Designing a minibinder against a DUF4911 domain-containing protein

The target is a DUF4911 domain-containing protein from Desulfonatronum.

Target sequence: MSESNTGRGPRWSSRIYLRVDPGDIAVMKFFLEACDNLAFLSTISPHTAVARLVFAPDQEIEVRRFLHAVALETPWTEVWSCRGNEP

Starting binder, an 85-residue minibinder: NESEKKAERLLKRQVKITIFLALRMALLISRQKSELEEARESGASDEKIREIIKKYTRRKKHQIELYMILYNSFLKRMSKVMAQQ

The structures and binding outcomes described here all come from computation; none was measured in a laboratory.

The first variant carried L28→F, a change on the binder's first helix. It was disfavored by the calculation, so the starting design stayed as the reference. L28 had rested against the target's L72, a contact between two greasy side chains. F28 held no lasting contact with the target, and the binder's Q63 lost its packing on the target's E73. The larger, flat aromatic ring probably did not fit where leucine had.

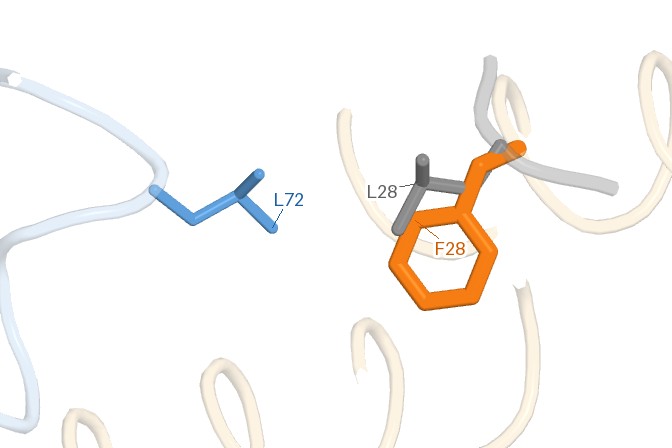
Close-up of L28→F, with the old side chain in gray, the new one in orange and the target's L72 in blue. Dashes in these pictures mark polar contacts in a single prediction; some don't hold up in repeat predictions, and the text doesn't count them.

Next came L21→H, also on helix 1. It was predicted to destabilize the complex severely, and the reference was kept. L21 had packed on the target's F31. With histidine there, the model no longer settled on a dependable placement of the binder, so no new contacts can be read. A likely reason is that histidine is more polar than leucine and a poorer partner for a phenylalanine.

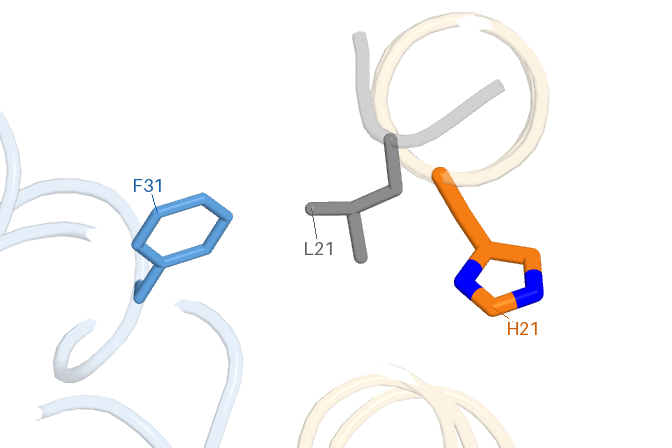
Close-up of L21→H beside the target's F31.

The following variant tested L70→R on helix 2. Predicted affinity fell steeply, and the change was dropped. In the reference, L70 also lay against the target's F31, so the two helices share that residue. No trustworthy interface was predicted with R70. The probable problem is a long, charged side chain placed where an oily one had been.

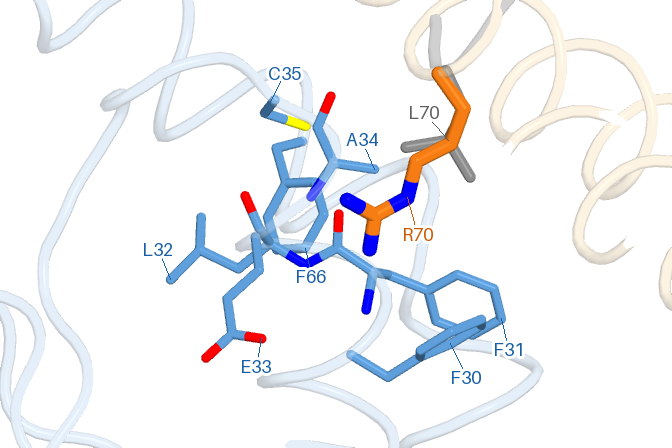
Close-up of L70→R, with the variant laid onto the earlier design's pose, near the target's F30, F31, L32, E33, A34, C35 and F66.

L66→F, one helical turn before L70, was computed to be highly unfavorable, and the reference stood. L66 had touched the target's F31, A69 and V70. F66 kept all three and added the target's F66 and E73, while the binder's R13 gained packing on F30. Yet the binder's L21 lost its contact with F31. More contacts did not mean a better prediction here; the bulkier ring may have disturbed the packing around it.

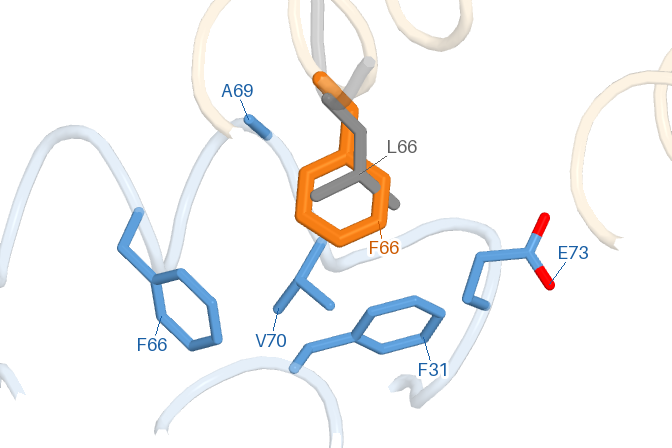
Close-up of L66→F with the target's F31, F66, A69, V70 and E73.

In the next variant, Q63→L replaced a polar side chain on helix 2 with a greasy one. It was predicted to diminish binding, and Q63 was retained. Q63 had packed on the target's L72 and E73 and hydrogen-bonded to E73. L63 still packed on E73 but lost L72 and the hydrogen bond, although the binder's H62 picked up L72. Leucine cannot hydrogen-bond through its side chain, which plausibly explains the fall beside an acidic residue.

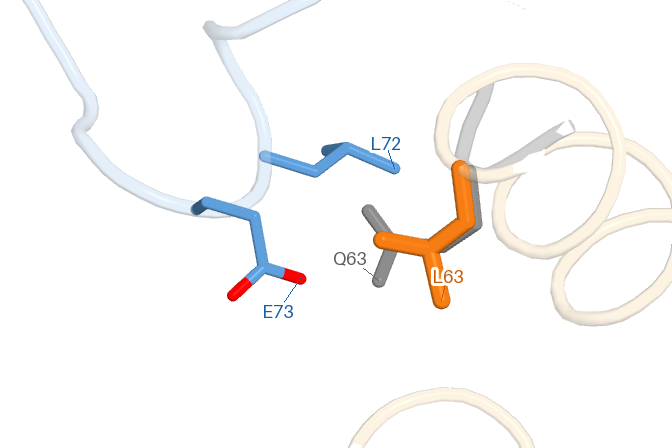
Close-up of Q63→L with the target's L72 and E73.

K80→F, near the end of helix 2, left the predicted affinity essentially unchanged and was not carried forward. K80 had formed a salt bridge with the target's D36. F80 made no steady contact with the target, while the binder's R13 gained a side-chain hydrogen bond to the backbone of E33. The lost salt bridge may have been offset by that new bond, or may have counted for little in the first place.

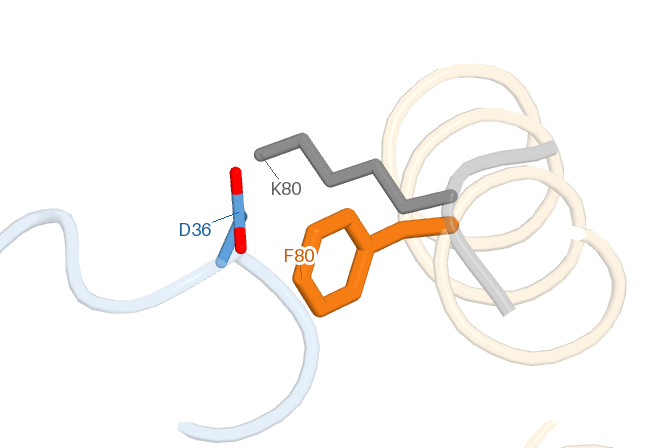
Close-up of K80→F near the target's D36.

Position 66 came up again with L66→M, a swap between two uncharged, greasy side chains. The calculation disfavored it heavily, and leucine stayed. The contacts of L66 with the target's F31, A69 and V70 could not be compared with new ones, because the predicted placement was unreliable. Since methionine is also hydrophobic, greasiness alone does not seem to satisfy this site; side-chain shape probably matters too.

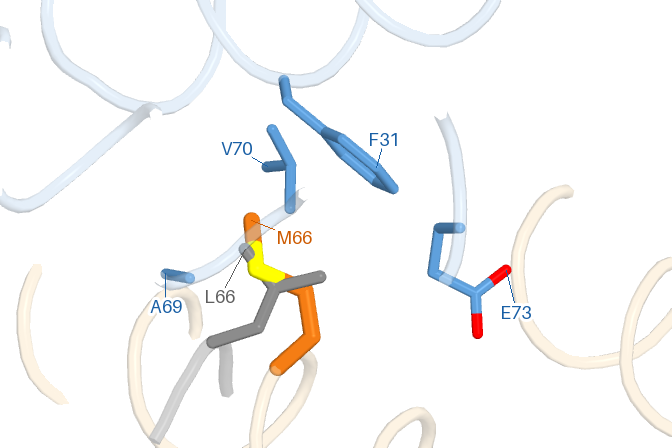
Close-up of L66→M with the target's F31, A69, V70 and E73.

L66→K then put a positive charge at the same position. It was predicted to destabilize the complex by a wide margin, and the reference was unchanged. Again the model offered no placement firm enough to read contacts from. Lysine's charge is a poor match for the nonpolar F31, A69 and V70 that leucine had touched, which is the likeliest reason.

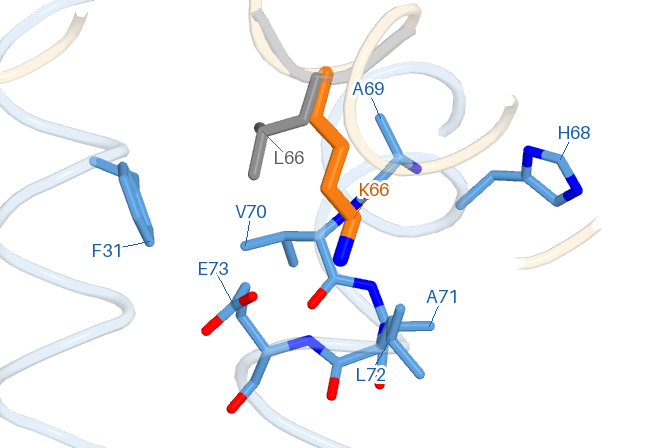
Close-up of L66→K, with the variant laid onto the earlier design's pose, near the target's F31, H68, A69, V70, A71, L72 and E73.

At position 70, L70→F kept the side chain hydrophobic but made it larger and aromatic. Predicted affinity dropped dramatically, so L70 remained. Its packing on the target's F31 gave way to an uncertain interface. Arginine had already failed here in the calculation, and phenylalanine suggests that the size and shape of leucine matter as well as its greasiness.

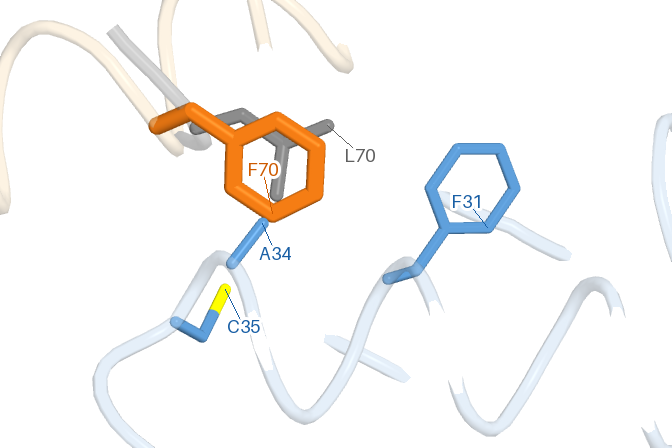
Close-up of L70→F with the target's F31, A34 and C35.

L21→A trimmed the side chain facing the target's F31 to a single methyl group. The change was computed to be very unfavorable and was set aside. No reliable pose emerged for the shortened residue. Alanine is nonpolar, but it offers far less surface than leucine for packing on a phenylalanine, and that loss is the simplest explanation.

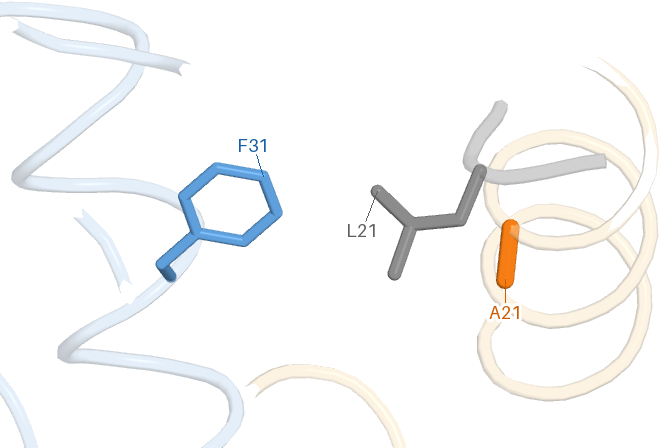
Close-up of L21→A beside the target's F31.

R13→N, early in the interface on helix 1, was predicted to diminish binding, and the reference held. R13 had packed on the target's A34. N13 had no lasting contact with the target, though the binder's R77 gained a side-chain hydrogen bond to the backbone of A34. Asparagine is shorter than arginine and probably could not cover the same surface; the new bond evidently did not make up for it in the model.

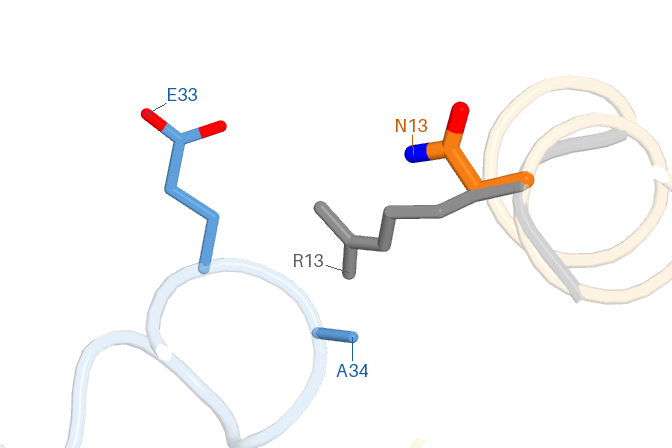
Close-up of R13→N with the target's E33 and A34.

With L21→G, the side chain at position 21 was removed altogether. The calculation strongly disfavored this variant, and L21 was kept. As with histidine and alanine, the interface could not be placed with confidence. Glycine has nothing to pack on the target's F31, and it also tends to loosen helices, so either effect could have contributed.

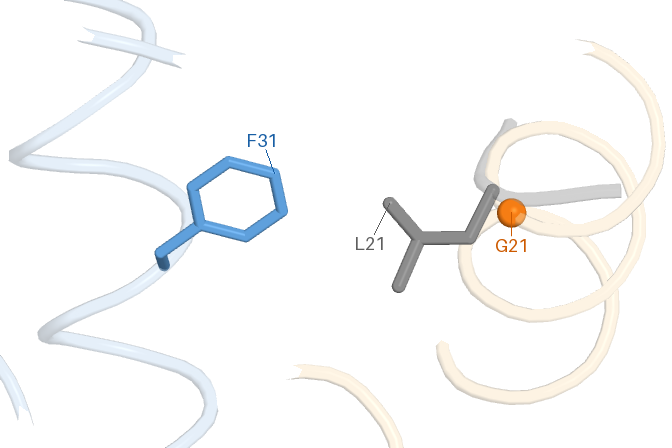
Close-up of L21→G beside the target's F31.

M68→E introduced a negative charge on helix 2. It was favored by the calculation and became part of the new reference. M68 had made no steady contact with the target, and E68 came only loosely near the target's R65. Attraction between opposite charges is a reasonable explanation, but so slight a contact leaves the reason for the gain uncertain.

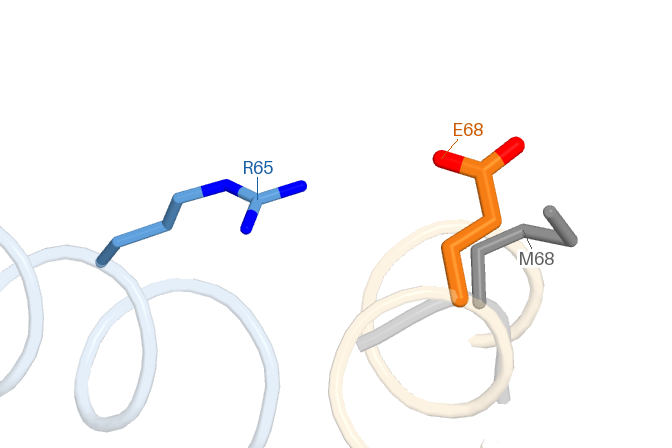
Close-up of M68→E near the target's R65.

Every variant from here on carried E68. The first, I69→V, was predicted to destabilize the complex, and I69 stayed. I69 had packed on the target's R65, whereas V69 packed on A69. Around it, the binder's R13 gained a side-chain hydrogen bond to the backbone of E33, and H62 exchanged H68 for A69 and L72, while L28 lost L72. Valine is one carbon shorter, which may explain the lost contact with R65.

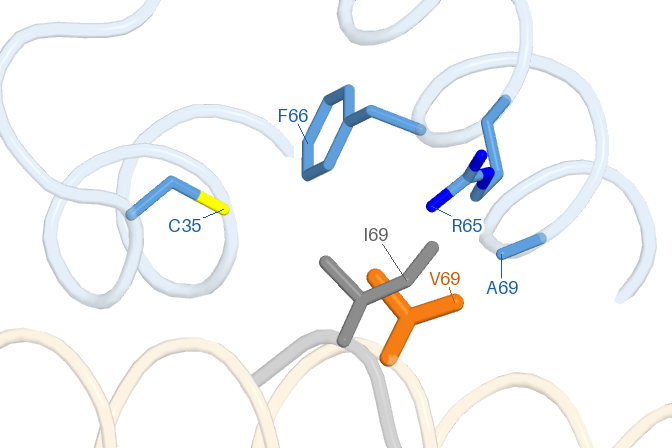
Close-up of I69→V with the target's C35, R65, F66 and A69.

R24→N, on helix 1, was computed to be severely unfavorable, and the reference did not move. R24 had both packed on the target's E73 and formed a salt bridge with it. With N24, the model could not place the binder dependably. Asparagine is shorter and uncharged, so it cannot form that salt bridge, a loss that fits the large fall.

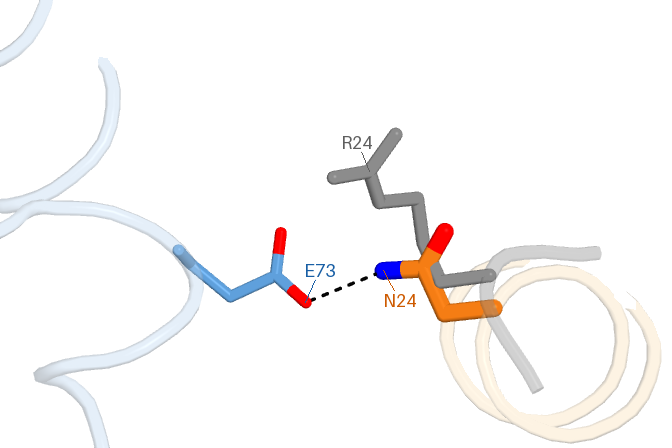
Close-up of R24→N beside the target's E73.

R77→Q, toward the end of helix 2, was predicted to boost binding and was carried forward together with E68. In the reference, R77 packed on the target's D36, and its side chain hydrogen-bonded to the backbone of E33. Q77 still packed on D36, but its hydrogen bond went to the backbone of A34 instead. The contacts are so alike in kind that they do not really explain the improvement.

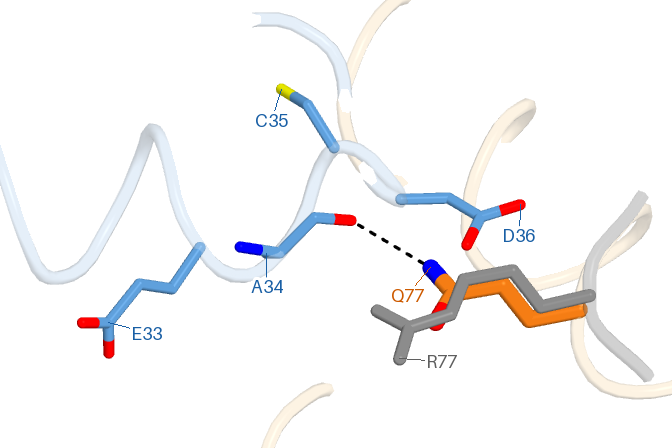
Close-up of R77→Q with the target's E33, A34, C35 and D36.

Against this updated reference, K55→R on helix 2 made no real difference to predicted affinity, and K55 was kept. Neither side chain had a steady contact with the target. Since the change also preserved the positive charge, a flat result is unsurprising.

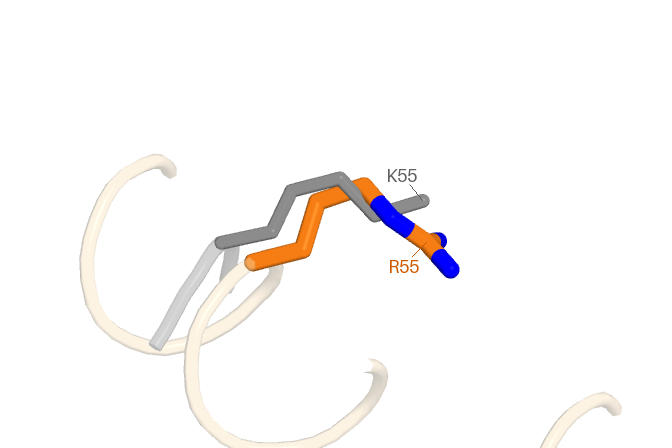
Close-up of K55→R, where no target residue is close enough to be drawn.

I69→M returned to position 69 with a longer, more flexible side chain. Binding was predicted to be about as strong as before, and isoleucine was retained. M69 kept the packing on the target's R65 and added F66 and A69. The binder's H62 gained packing on A69 and a side-chain hydrogen bond to its backbone, and F20 exchanged E73 for V27. Against that, L28 lost L72, and the binder's E65 lost its salt bridge with the target's R65. These gains and losses may have roughly balanced.

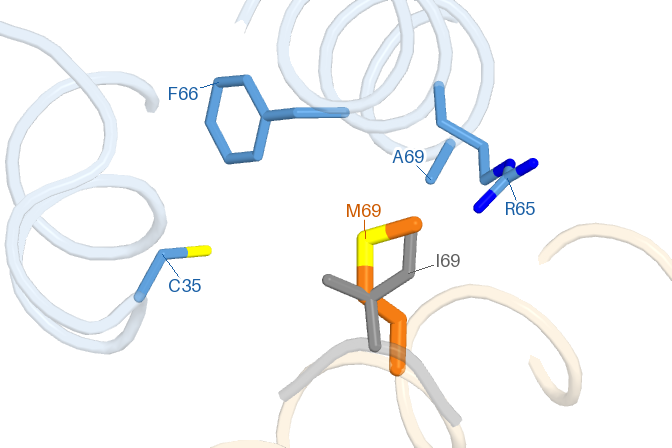
Close-up of I69→M with the target's C35, R65, F66 and A69.

I17→V, on helix 1, was disfavored by the calculation, leaving the reference as it was. Both I17 and V17 packed on the target's F30, so the list of contacts does not account for the fall. Valine's smaller greasy surface may simply have covered the phenylalanine less well.

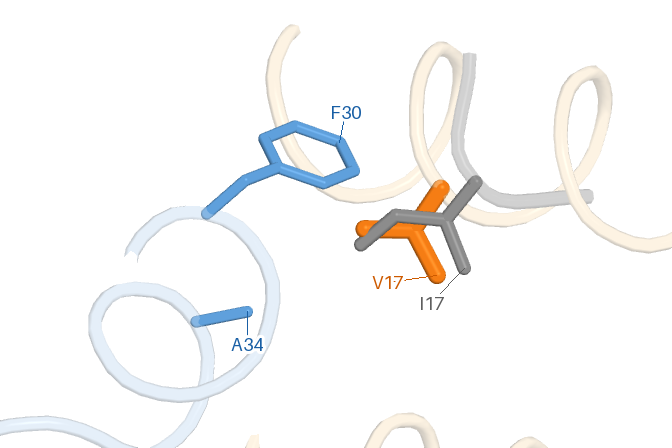
Close-up of I17→V with the target's F30 and A34.

The best design overall was therefore the starting binder with M68→E and R77→Q, and its predicted affinity was far above that of the start.

Final binder sequence: NESEKKAERLLKRQVKITIFLALRMALLISRQKSELEEARESGASDEKIREIIKKYTRRKKHQIELYEILYNSFLKQMSKVMAQQ

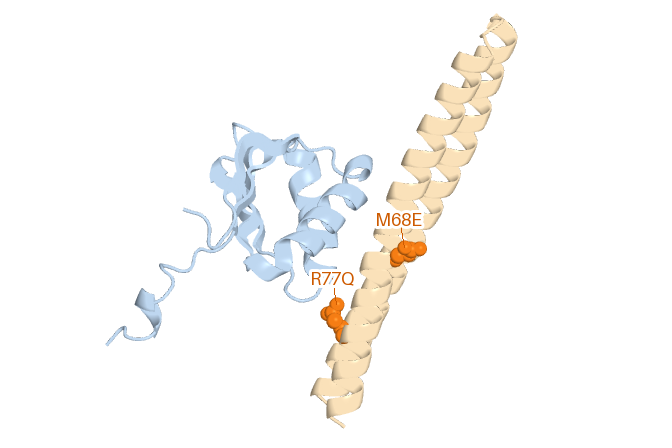
The whole final complex, with the target in pale blue, the binder in pale orange and the side chains that differ from the start as orange spheres.

The predictions favor a binder that presents well-fitted greasy side chains to the target's two helices, with charged and polar groups around them. Leucines at 21, 66 and 70 carry the center by packing on the target's F31, and L66 also covers A69 and V70. Every replacement tried at these three positions was heavily disfavored, whether smaller, larger, polar or charged. Leucine at 28, against L72, and isoleucine at 17, against F30, were also preferred to the single alternative tried at each. Position 69 wants a side chain long enough to reach R65: isoleucine and methionine came out level, and valine fell behind.

Around that core, the target's E73 favors a positive charge at 24 and a side chain at 63 that can hydrogen-bond. At 13, arginine was preferred to the shorter asparagine. Glutamate at 68 suits the neighborhood of the target's R65, though its contact is weak, and glutamine at 77 was preferred to arginine for reasons the contacts leave open. K80 pairs with D36 in the final model, yet losing that pairing cost nothing in the one variant that tested it, so it looks dispensable. What to avoid, on these predictions, is resizing the central leucines, placing charge or polarity against F31, and judging a change by its number of contacts alone.